A single arginine, exposed on a loop, gives this site its character: it offers positive charge in a neighborhood that is otherwise rich in acids and aromatic rings. It belongs to a Polymerase beta nucleotidyltransferase domain-containing protein from Planctomycetota, and the binder is an 84-residue minibinder. The structures are computed models, and whether a swap strengthens, weakens or preserves binding is a computed judgement too, not a measurement.

Target sequence: MNVVEQVREQITQLCEKYGVKELYLFGSALREDFGPQSDVDMAVVFSRAGIAGSFDQYFDFKMELEQLLGRPVDLVCIGGIRNRVFRQELDQTKRLIYAA

Starting binder: SNESDEAADVIVDSLIEYFKTKDEKYEKIAINAAKKVFGENASDEAERIIKRAVLEVGKPKKVKKKRLEALADFIVSEGKDAAQ

A model of the two together, with the target as the first chain:
Amino acid sequence: MNVVEQVREQITQLCEKYGVKELYLFGSALREDFGPQSDVDMAVVFSRAGIAGSFDQYFDFKMELEQLLGRPVDLVCIGGIRNRVFRQELDQTKRLIYAA
Amino acid sequence: SNESDEAADVIVDSLIEYFKTKDEKYEKIAINAAKKVFGENASDEAERIIKRAVLEVGKPKKVKKKRLEALADFIVSEGKDAAQ
């Protein structure tokens, strides 16, 4: 959590750059044992979907988040998740960090 | 929906085998599954997207199945929309 708060303004700028509607933390990023070697679990909703550039948008955003946070980011697009157990877990634990 | 779900499952299963074995036939299976959803007019895009996914997801020492499933679902959903 502290790593995300340290760069909150920069995350906001990236979300604006990539047209993010909502960005969340979930999973290990919310636990007390989160440390400097932990991956950051994030979930995203983009404002625009279904265009040819949306795949590059996802991967470029993920890459810039990783550069900013200095560690791997497991970035999940919420809207398409078919695994109901995973979706329920995500919806119950997610914490909003950006909304457009 | 049924076609999209089947394609996403094939992409997951084949990419898991690809990361285990590095045998290119599994990458080709994933590409072909994506092409079925993207359509003939977007077959080059389907291949490009799968190859980019392999490059970006395959960097770490471990691949998490639930995350790969979510990525495959995203690829198939967006590819179906792009085919319109």
């Amino acid at each position: 959590m502290n790593v995300v708060e340290q760069v909150r303004e920069q995350i906001t700028q990236l979300c604006e750059k990539y047209g993010v509607k909502e960005l969340y933390l979930f999973g290990s990023a919310l636990r007390e044992d989160f440390g400097p070697q932990s991956d950051v679990d994030m979930a995203v909703v983009f404002s625009r979907a279904g265009i040819a550039g949306s795949f590059d948008q996802y991967f470029d955003f993920k890459m810039e988040l990783e550069q900013l946070l200095g560690r791997p980011v497991d970035l999940v697009c919420i809207g398409g998740i078919r695994n109901r157990v995973f979706r329920q877990e995500l919806d119950q634990t997610k914490r909003l960090i950006y909304a457009a | 929906s049924n076609e999209s779900d089947e394609a996403a499952d094939v992409i997951v299963d084949s990419l898991i085998e690809y990361f285990k074995t590095k045998d290119e036939k599994y990458e080709k299976i994933a590409i072909n599954a994506a092409k079925k959803v993207f359509g003939e007019n977007a077959s080059d895009e389907a291949e490009r997207i799968i190859k980019r996914a392999v490059l970006e997801v395959g960097k770490p020492k471990k691949v998490k199945k639930k995350r790969l499933e979510a990525l495959a679902d995203f690829i198939v959903s967006e590819g179906k929309d792009a085919a319109q």

The arginine is the target's Arg82. In the starting model three binder acids reach it: Asp5 and Asp9 on helix 1, and Asp73 on helix 4. Nearby, the target's Asp39, Asp41 and Asp74 form an acidic patch faced by binder Lys64 and Arg67. Further along, the target's Phe55, Tyr58 and Phe59 make a greasy helical face, covered by binder residues from helices 2, 3 and 4. Each round below makes its swaps together on the reference, and they are carried forward only if predicted binding improves.

Round 1 is P60K + D81E. Pro60 sits in the loop before helix 4 and has no lasting contact with the target; Asp81, near the end of helix 4, only grazes the target's Gly50. Predicted binding is stronger, and both swaps enter the reference. Lys60 now forms salt bridges with the target's Asp39 and Asp74, while neighboring Lys64 gives up its own bridge to Asp39. Glu81 touches nothing steadily, so the added positive charge beside two acids is the likelier source of the gain, though the swaps are not separated.

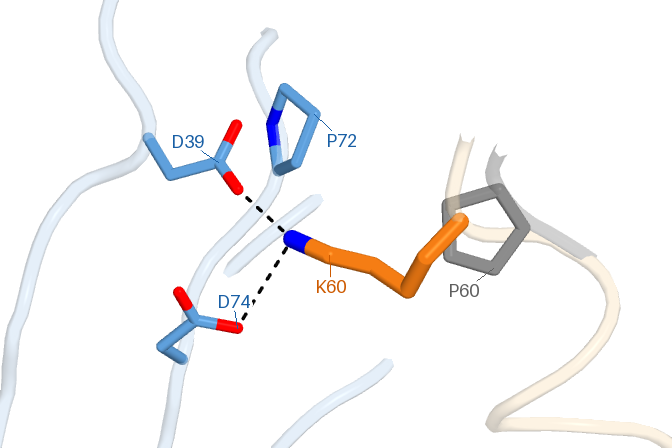
P60K, with the old side chain in gray, the new one in orange and the target's Asp39, Pro72 and Asp74 in blue. Only one of the repeated predictions is pictured each time, with dashes for its possible hydrogen bonds; the text counts only contacts that most of the models share.

Round 2 tries A8Q + K66M. Ala8, on helix 1, just brushes the target's Arg82. Lys66, on helix 4, lies against the target's Phe86 and forms a salt bridge with its Glu89. The result is much weaker predicted binding, so the reference stands. The binder settles in a different pose, where Gln8 has no steady contact and Met66 only skims the target's Phe59. Methionine cannot pair with Glu89, which may contribute, but with the whole pose changed neither swap can be singled out.

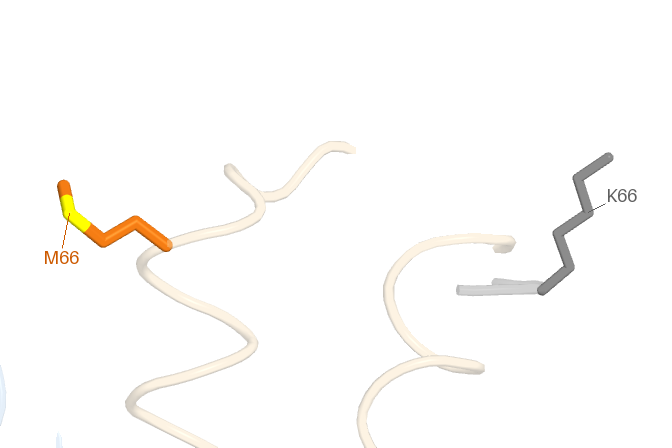
K66M, with the old binder laid onto the new pose and no target residue close enough to be drawn.

Round 3 is E56D + E81L. Glu56, on helix 3, rests against the target's Phe59; Glu81 is the idle residue from round 1. Binding is predicted to be stronger, and both swaps join the reference. Asp56 keeps Phe59, adds contact and a salt bridge with the target's Lys62, and tolerates a like charge near the target's Glu66. Leu81 lies against Gly50, Ala70 now meets the target's Val76, and the Glu78 side chain hydrogen-bonds to the backbone of Gly50. The new charge pair with Lys62 and the new apolar contact at Gly50 both plausibly help; their shares are unknown.

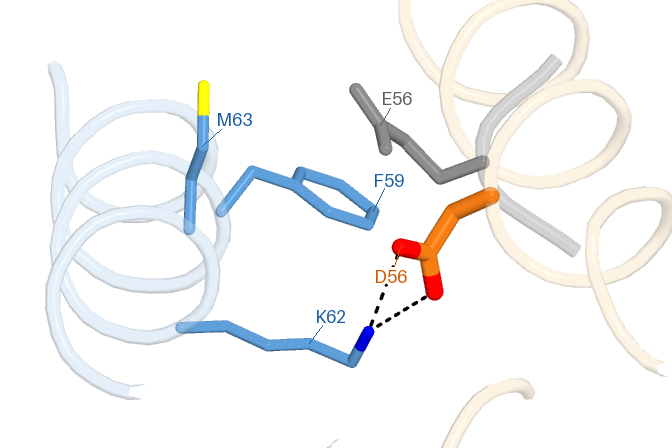
E56D, with the target's Phe59, Lys62 and Met63.

Round 4 pairs D9R with K60N. Asp9 forms a salt bridge with the target's Arg82, and Lys60 bridges Asp39 and Asp74. Predicted binding is weaker, and the reference is unchanged. Neither Arg9 nor Asn60 holds a steady contact, and Asp5 loses both its backbone hydrogen bond to Arg82 and its packing there. A likely reason is charge: position 9 now repels the target's arginine, and position 60 no longer attracts its acids.

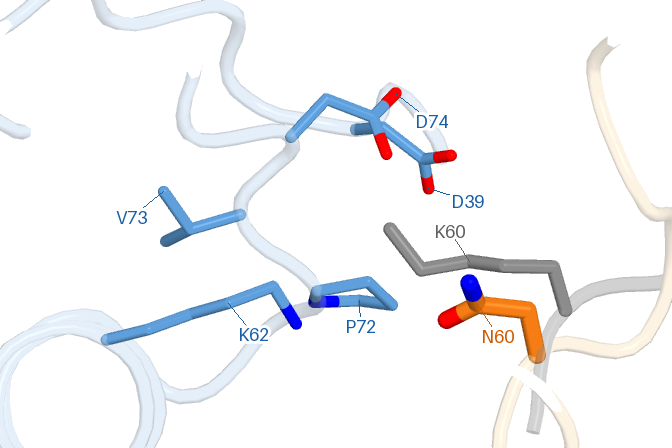
K60N, with the target's Asp39, Lys62, Pro72, Val73 and Asp74.

Round 5 takes E78V + L81E, both on helix 4. Glu78 hydrogen-bonds to the target's Ser54 and to the backbone of Gly50, and lies against Phe55; Leu81 covers Gly50. This combination comes out with weaker predicted binding and is dropped. Val78 merely brushes Phe55, while Glu81 still rests on Gly50. Binder Arg67 gains a bridge to Asp74, but Phe38 leaves Phe55, Lys60 loses Asp39 and Lys64 loses Asp74. Valine has no polar group in its side chain to replace the lost hydrogen bonds, a probable part of the cost.

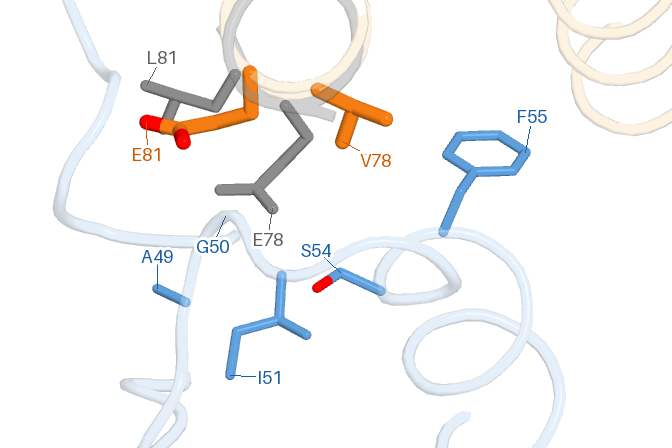
E78V and L81E, with the target's Ala49, Gly50, Ile51, Ser54 and Phe55.

Round 6 combines D56W and G79N. Binder Asp56 has the contacts gained in round 3, with the target's Phe59 and Lys62; Gly79, on helix 4, grazes Phe55. Predicted binding is much weaker, so neither swap is kept. Trp56 still covers Phe59 and Lys62 but cannot form the salt bridge, and Asn79 finds no steady partner. Arg67 gains Asp74, whereas Phe38 and Glu78 lose their packing on Phe55 and Lys64 its bridge to Asp74. The missing charge pair at Lys62 may matter more than the added bulk, though Asn79 clouds the reading.

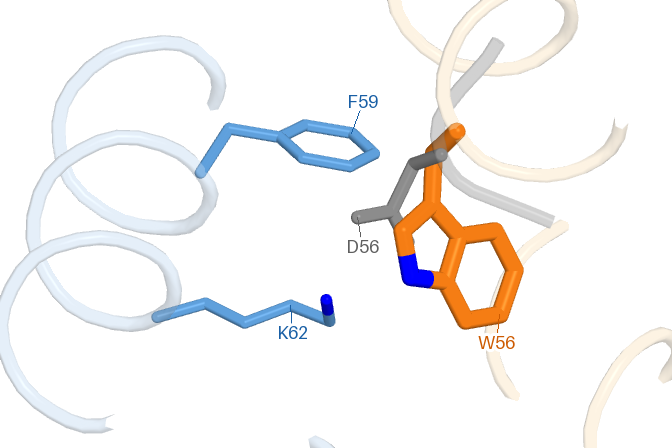
D56W, with the target's Phe59 and Lys62.

Round 7 puts tyrosine at two helix 4 positions, K66Y + D73Y. Lys66 lies on Phe86 and bridges Glu89; Asp73 packs against Arg82, forms a salt bridge with it and accepts a hydrogen bond from its backbone. Weaker binding is predicted, and the reference stays put. Tyr66 touches the target's Asn83 and Phe86, and Tyr73 covers Gly80 and Arg82. Arg67 reaches Asp74 and Ala70 meets Ile81, yet Asp5 loses every contact with Arg82. Tyrosine adds surface but, being neutral, replaces neither salt bridge, which probably hurts.

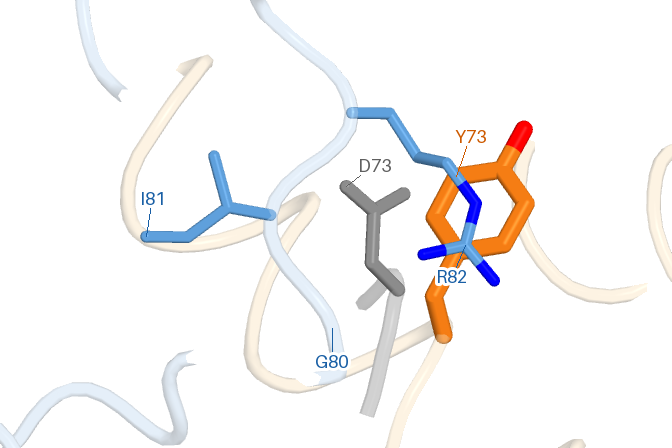
D73Y, with the target's Gly80, Ile81 and Arg82.

Round 8 places isoleucine twice on helix 4, A70I + G79I. Ala70 nestles against the target's Val76, and Gly79 grazes Phe55. The model predicts much weaker binding; the swaps are discarded. Ile70 turns up against Phe86 instead of Val76, and Ile79 has no steady contact. Arg67 gains Asp74, but Asp5 loses its backbone hydrogen bond to Arg82, Phe38 leaves Phe55, and binder Asp56 no longer packs on Lys62. Isoleucine is bulkier than either residue it replaces, so crowding is a reasonable guess, not a demonstrated cause.

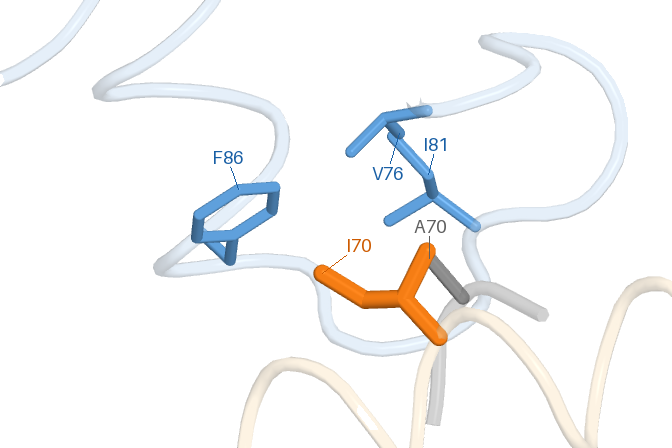
A70I, with the target's Val76, Ile81 and Phe86.

Round 9 tests R52E + E78H. Arg52, on helix 3, bridges the target's Asp56 and Asp60 and rests on Phe59; Glu78 holds Gly50, Ser54 and Phe55. Binding is predicted to be much weaker, and the reference is retained. Glu52 still touches Phe59 but now faces Asp56 with the same charge. His78 keeps a hydrogen bond to Ser54 and leans on the target's Ala52, losing Gly50 and Phe55. Elsewhere Phe38 loses Phe55, Lys60 loses Asp39 and Ala70 loses Val76. Reversing the charge opposite acids is the simplest suspect.

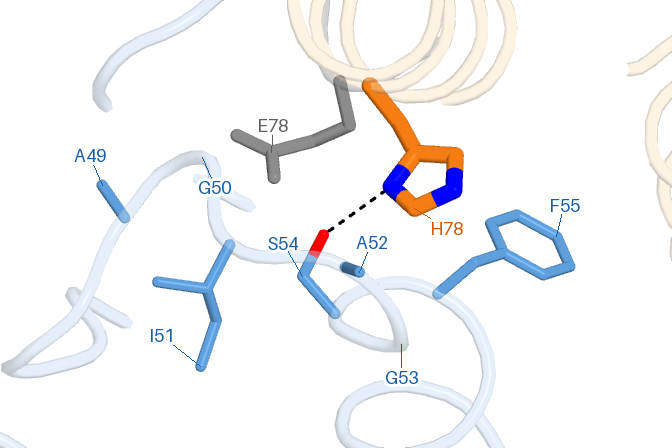
E78H, with the target's Ala49, Gly50, Ile51, Ala52, Gly53, Ser54 and Phe55.

Round 10 is D5L + K60Q. Asp5 packs on Arg82, forms a salt bridge with it and adds a hydrogen bond from its own backbone; Lys60 bridges Asp39 and Asp74. Much weaker predicted binding follows, and the reference does not move. Leu5 keeps only the packing on Arg82, and Gln60 scarcely meets the two acids. Asp73 gains contact with Gly80, while Ala70 loses Val76. Both swaps replace a charged side chain with a neutral one opposite its opposite charge, which likely explains part of the drop.

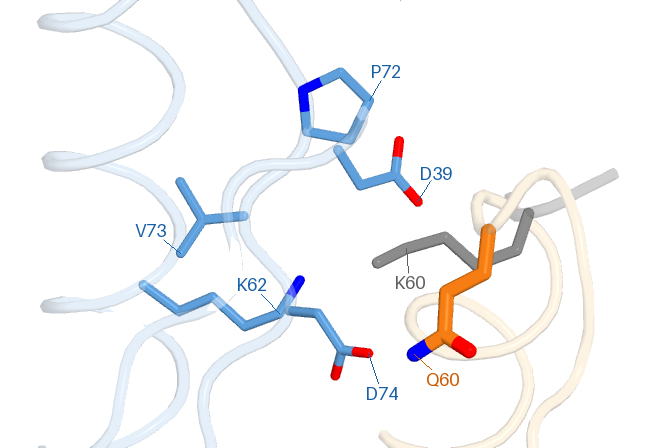
K60Q, with the target's Asp39, Lys62, Pro72, Val73 and Asp74.

Round 11 swaps F38L + L81M. Phe38, on helix 2, lies against the target's Phe55, and Leu81 against Gly50. Predicted binding falls to much weaker, leaving the reference as it is. The pose shifts: Leu38 has no steady contact, and Met81 rests on the target's Arg48. Ala8 gains Arg82, and Ile49 and Ala53 gain Phe59, but Asp5 loses its salt bridge and backbone hydrogen bond to Arg82, and binder Asp56 its packing on Lys62. Leucine lacks the aromatic ring that meets Phe55, a possible factor, though the shift blurs cause and effect.

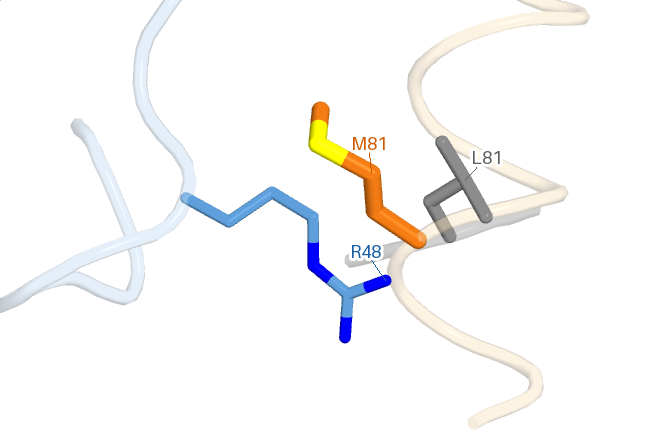
L81M, with the old binder laid onto the new pose and the target's Arg48.

Round 12 is D9E + L81E. Asp9 bridges Arg82; Leu81 covers Gly50. Much weaker binding is predicted, so the reference holds. Glu9 keeps the charge but only grazes Arg82, Glu81 has no steady contact, and Asp5 loses its backbone hydrogen bond to Arg82. The longer acid at position 9 apparently does not fit this spot as well, yet these few losses do not fully explain so large a drop.

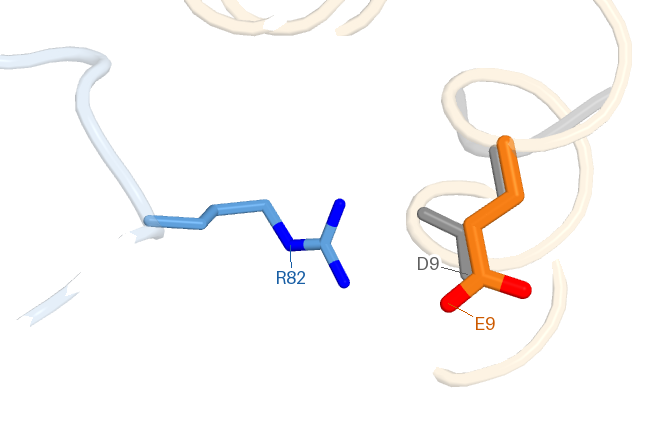
D9E, with the target's Arg82.

Round 13 joins D73E and G79P. Asp73 has its salt bridge, packing and hydrogen bond at Arg82; Gly79 brushes Phe55. Predicted binding is much weaker, and both swaps are set aside. Glu73 keeps the salt bridge and packing and adds Gly80, but loses the hydrogen bond to Arg82's backbone. Pro79 has no steady contact. Arg67 gains Asp74, Ala70 trades Val76 for Ile81, and Glu78 loses its hydrogen bond to Gly50. Proline is poorly suited to the middle of a helix, so it may be the larger problem, but the pair is not resolved.

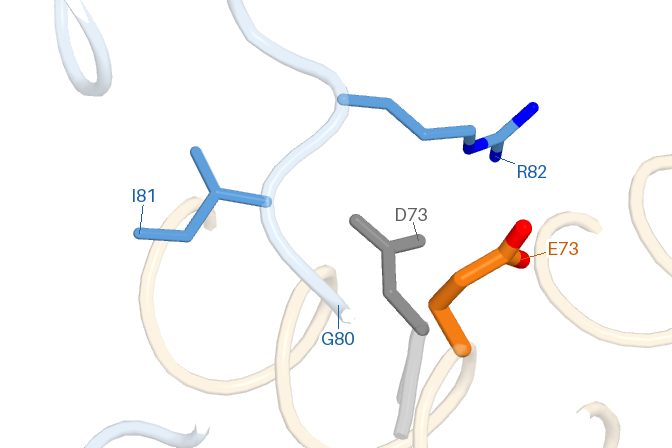
D73E, with the target's Gly80, Ile81 and Arg82.

Round 14 tries R52Q + R67N. Arg52 bridges the target's Asp56 and Asp60 over Phe59; Arg67, on helix 4, bridges Asp41 and lies against Phe26, Asp74 and Phe86. Binding is predicted to be weaker, with no change to the reference. Gln52 keeps only Phe59, and Asn67 keeps only a hydrogen bond to Asp74. Loss of two positive charges facing acids is the likely reason.

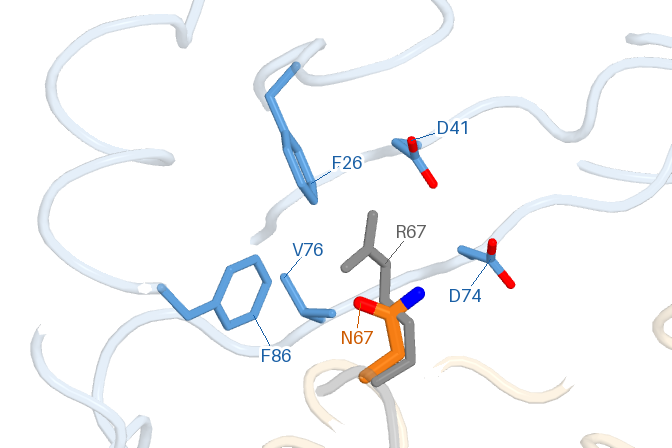
R67N, with the target's Phe26, Asp41, Asp74, Val76 and Phe86.

Round 15 makes D56M + F74I. Binder Asp56 pairs with Lys62 and rests on Phe59; Phe74, on helix 4, fills the space by Phe55, Tyr58 and Cys77. The outcome is weaker predicted binding, and the reference persists. Met56 touches Tyr58, Phe59 and Lys62 without the salt bridge, and Ile74 reaches the same three residues as before. Arg52, Lys66 and Arg67 gain contacts with Phe55, Asn83 and Asp74, while Asp5 loses packing and a hydrogen bond at Arg82, and Phe38 loses Phe55. As with Trp56, the absent charge pair is a fitting explanation.

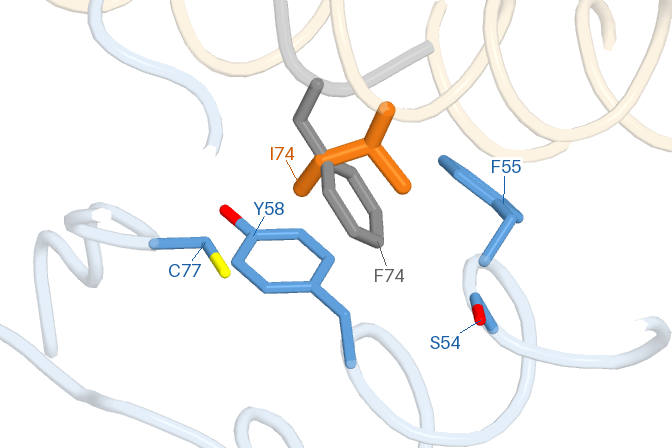
F74I, with the target's Ser54, Phe55, Tyr58 and Cys77.

Round 16 is R52P + R67N, which repeats round 14 except at position 52, where Arg52 has its two acids and Phe59. Predicted binding is much weaker, and the reference remains. Pro52 has no steady contact, and Asn67 barely reaches Asp74. Binder Asp56 loses Phe59, and Glu78 its hydrogen bond to Gly50. Since only position 52 differs between the two rounds, proline is predicted to be worse there than glutamine, plausibly because it disturbs the helix.

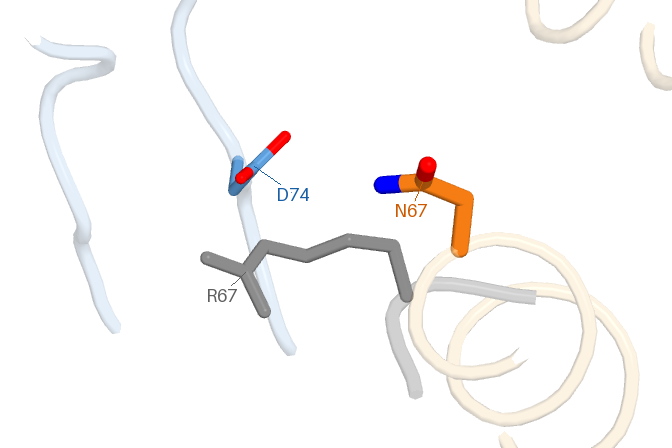
R67N, with the old binder laid onto the new pose and the target's Asp74.

The best design is therefore the reference from round 3, which differs from the start by E56D, P60K and D81L. Its predicted binding is much stronger than the start's.

Final binder: SNESDEAADVIVDSLIEYFKTKDEKYEKIAINAAKKVFGENASDEAERIIKRAVLDVGKKKKVKKKRLEALADFIVSEGKLAAQ

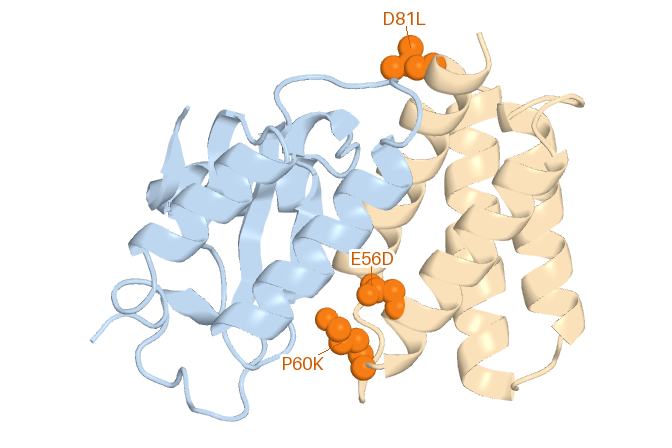
The whole final complex, with the target in pale blue, the binder in pale orange and the side chains that differ from the start as orange spheres.

What this target wants, as far as the predictions go, is charge matched to charge around a greasy center. At Arg82 they favor aspartate at binder positions 5, 9 and 73; glutamate at 9 or 73 appears in weaker designs, so length may matter as well as charge. Against the target's acids they favor lysine at 60 and arginine at 52 and 67, with lysine at 66 for Glu89. Neutral replacements at these four positions always come with weaker predictions. Position 56 does best with aspartate facing Lys62, and 78 with glutamate by Gly50 and Ser54.

In the center, phenylalanine at 38 and 74 is favored against Phe55 and its neighbors, and leucine at 81 is the best companion found for Gly50. The small residues at 70 and 79 are best left small. The things to avoid are reversed charge facing Arg82 or the acids, proline within the helices, and extra bulk bought by giving up a salt bridge. Most swaps were made in pairs, so apart from the comparison at position 52, these are leanings rather than isolated effects.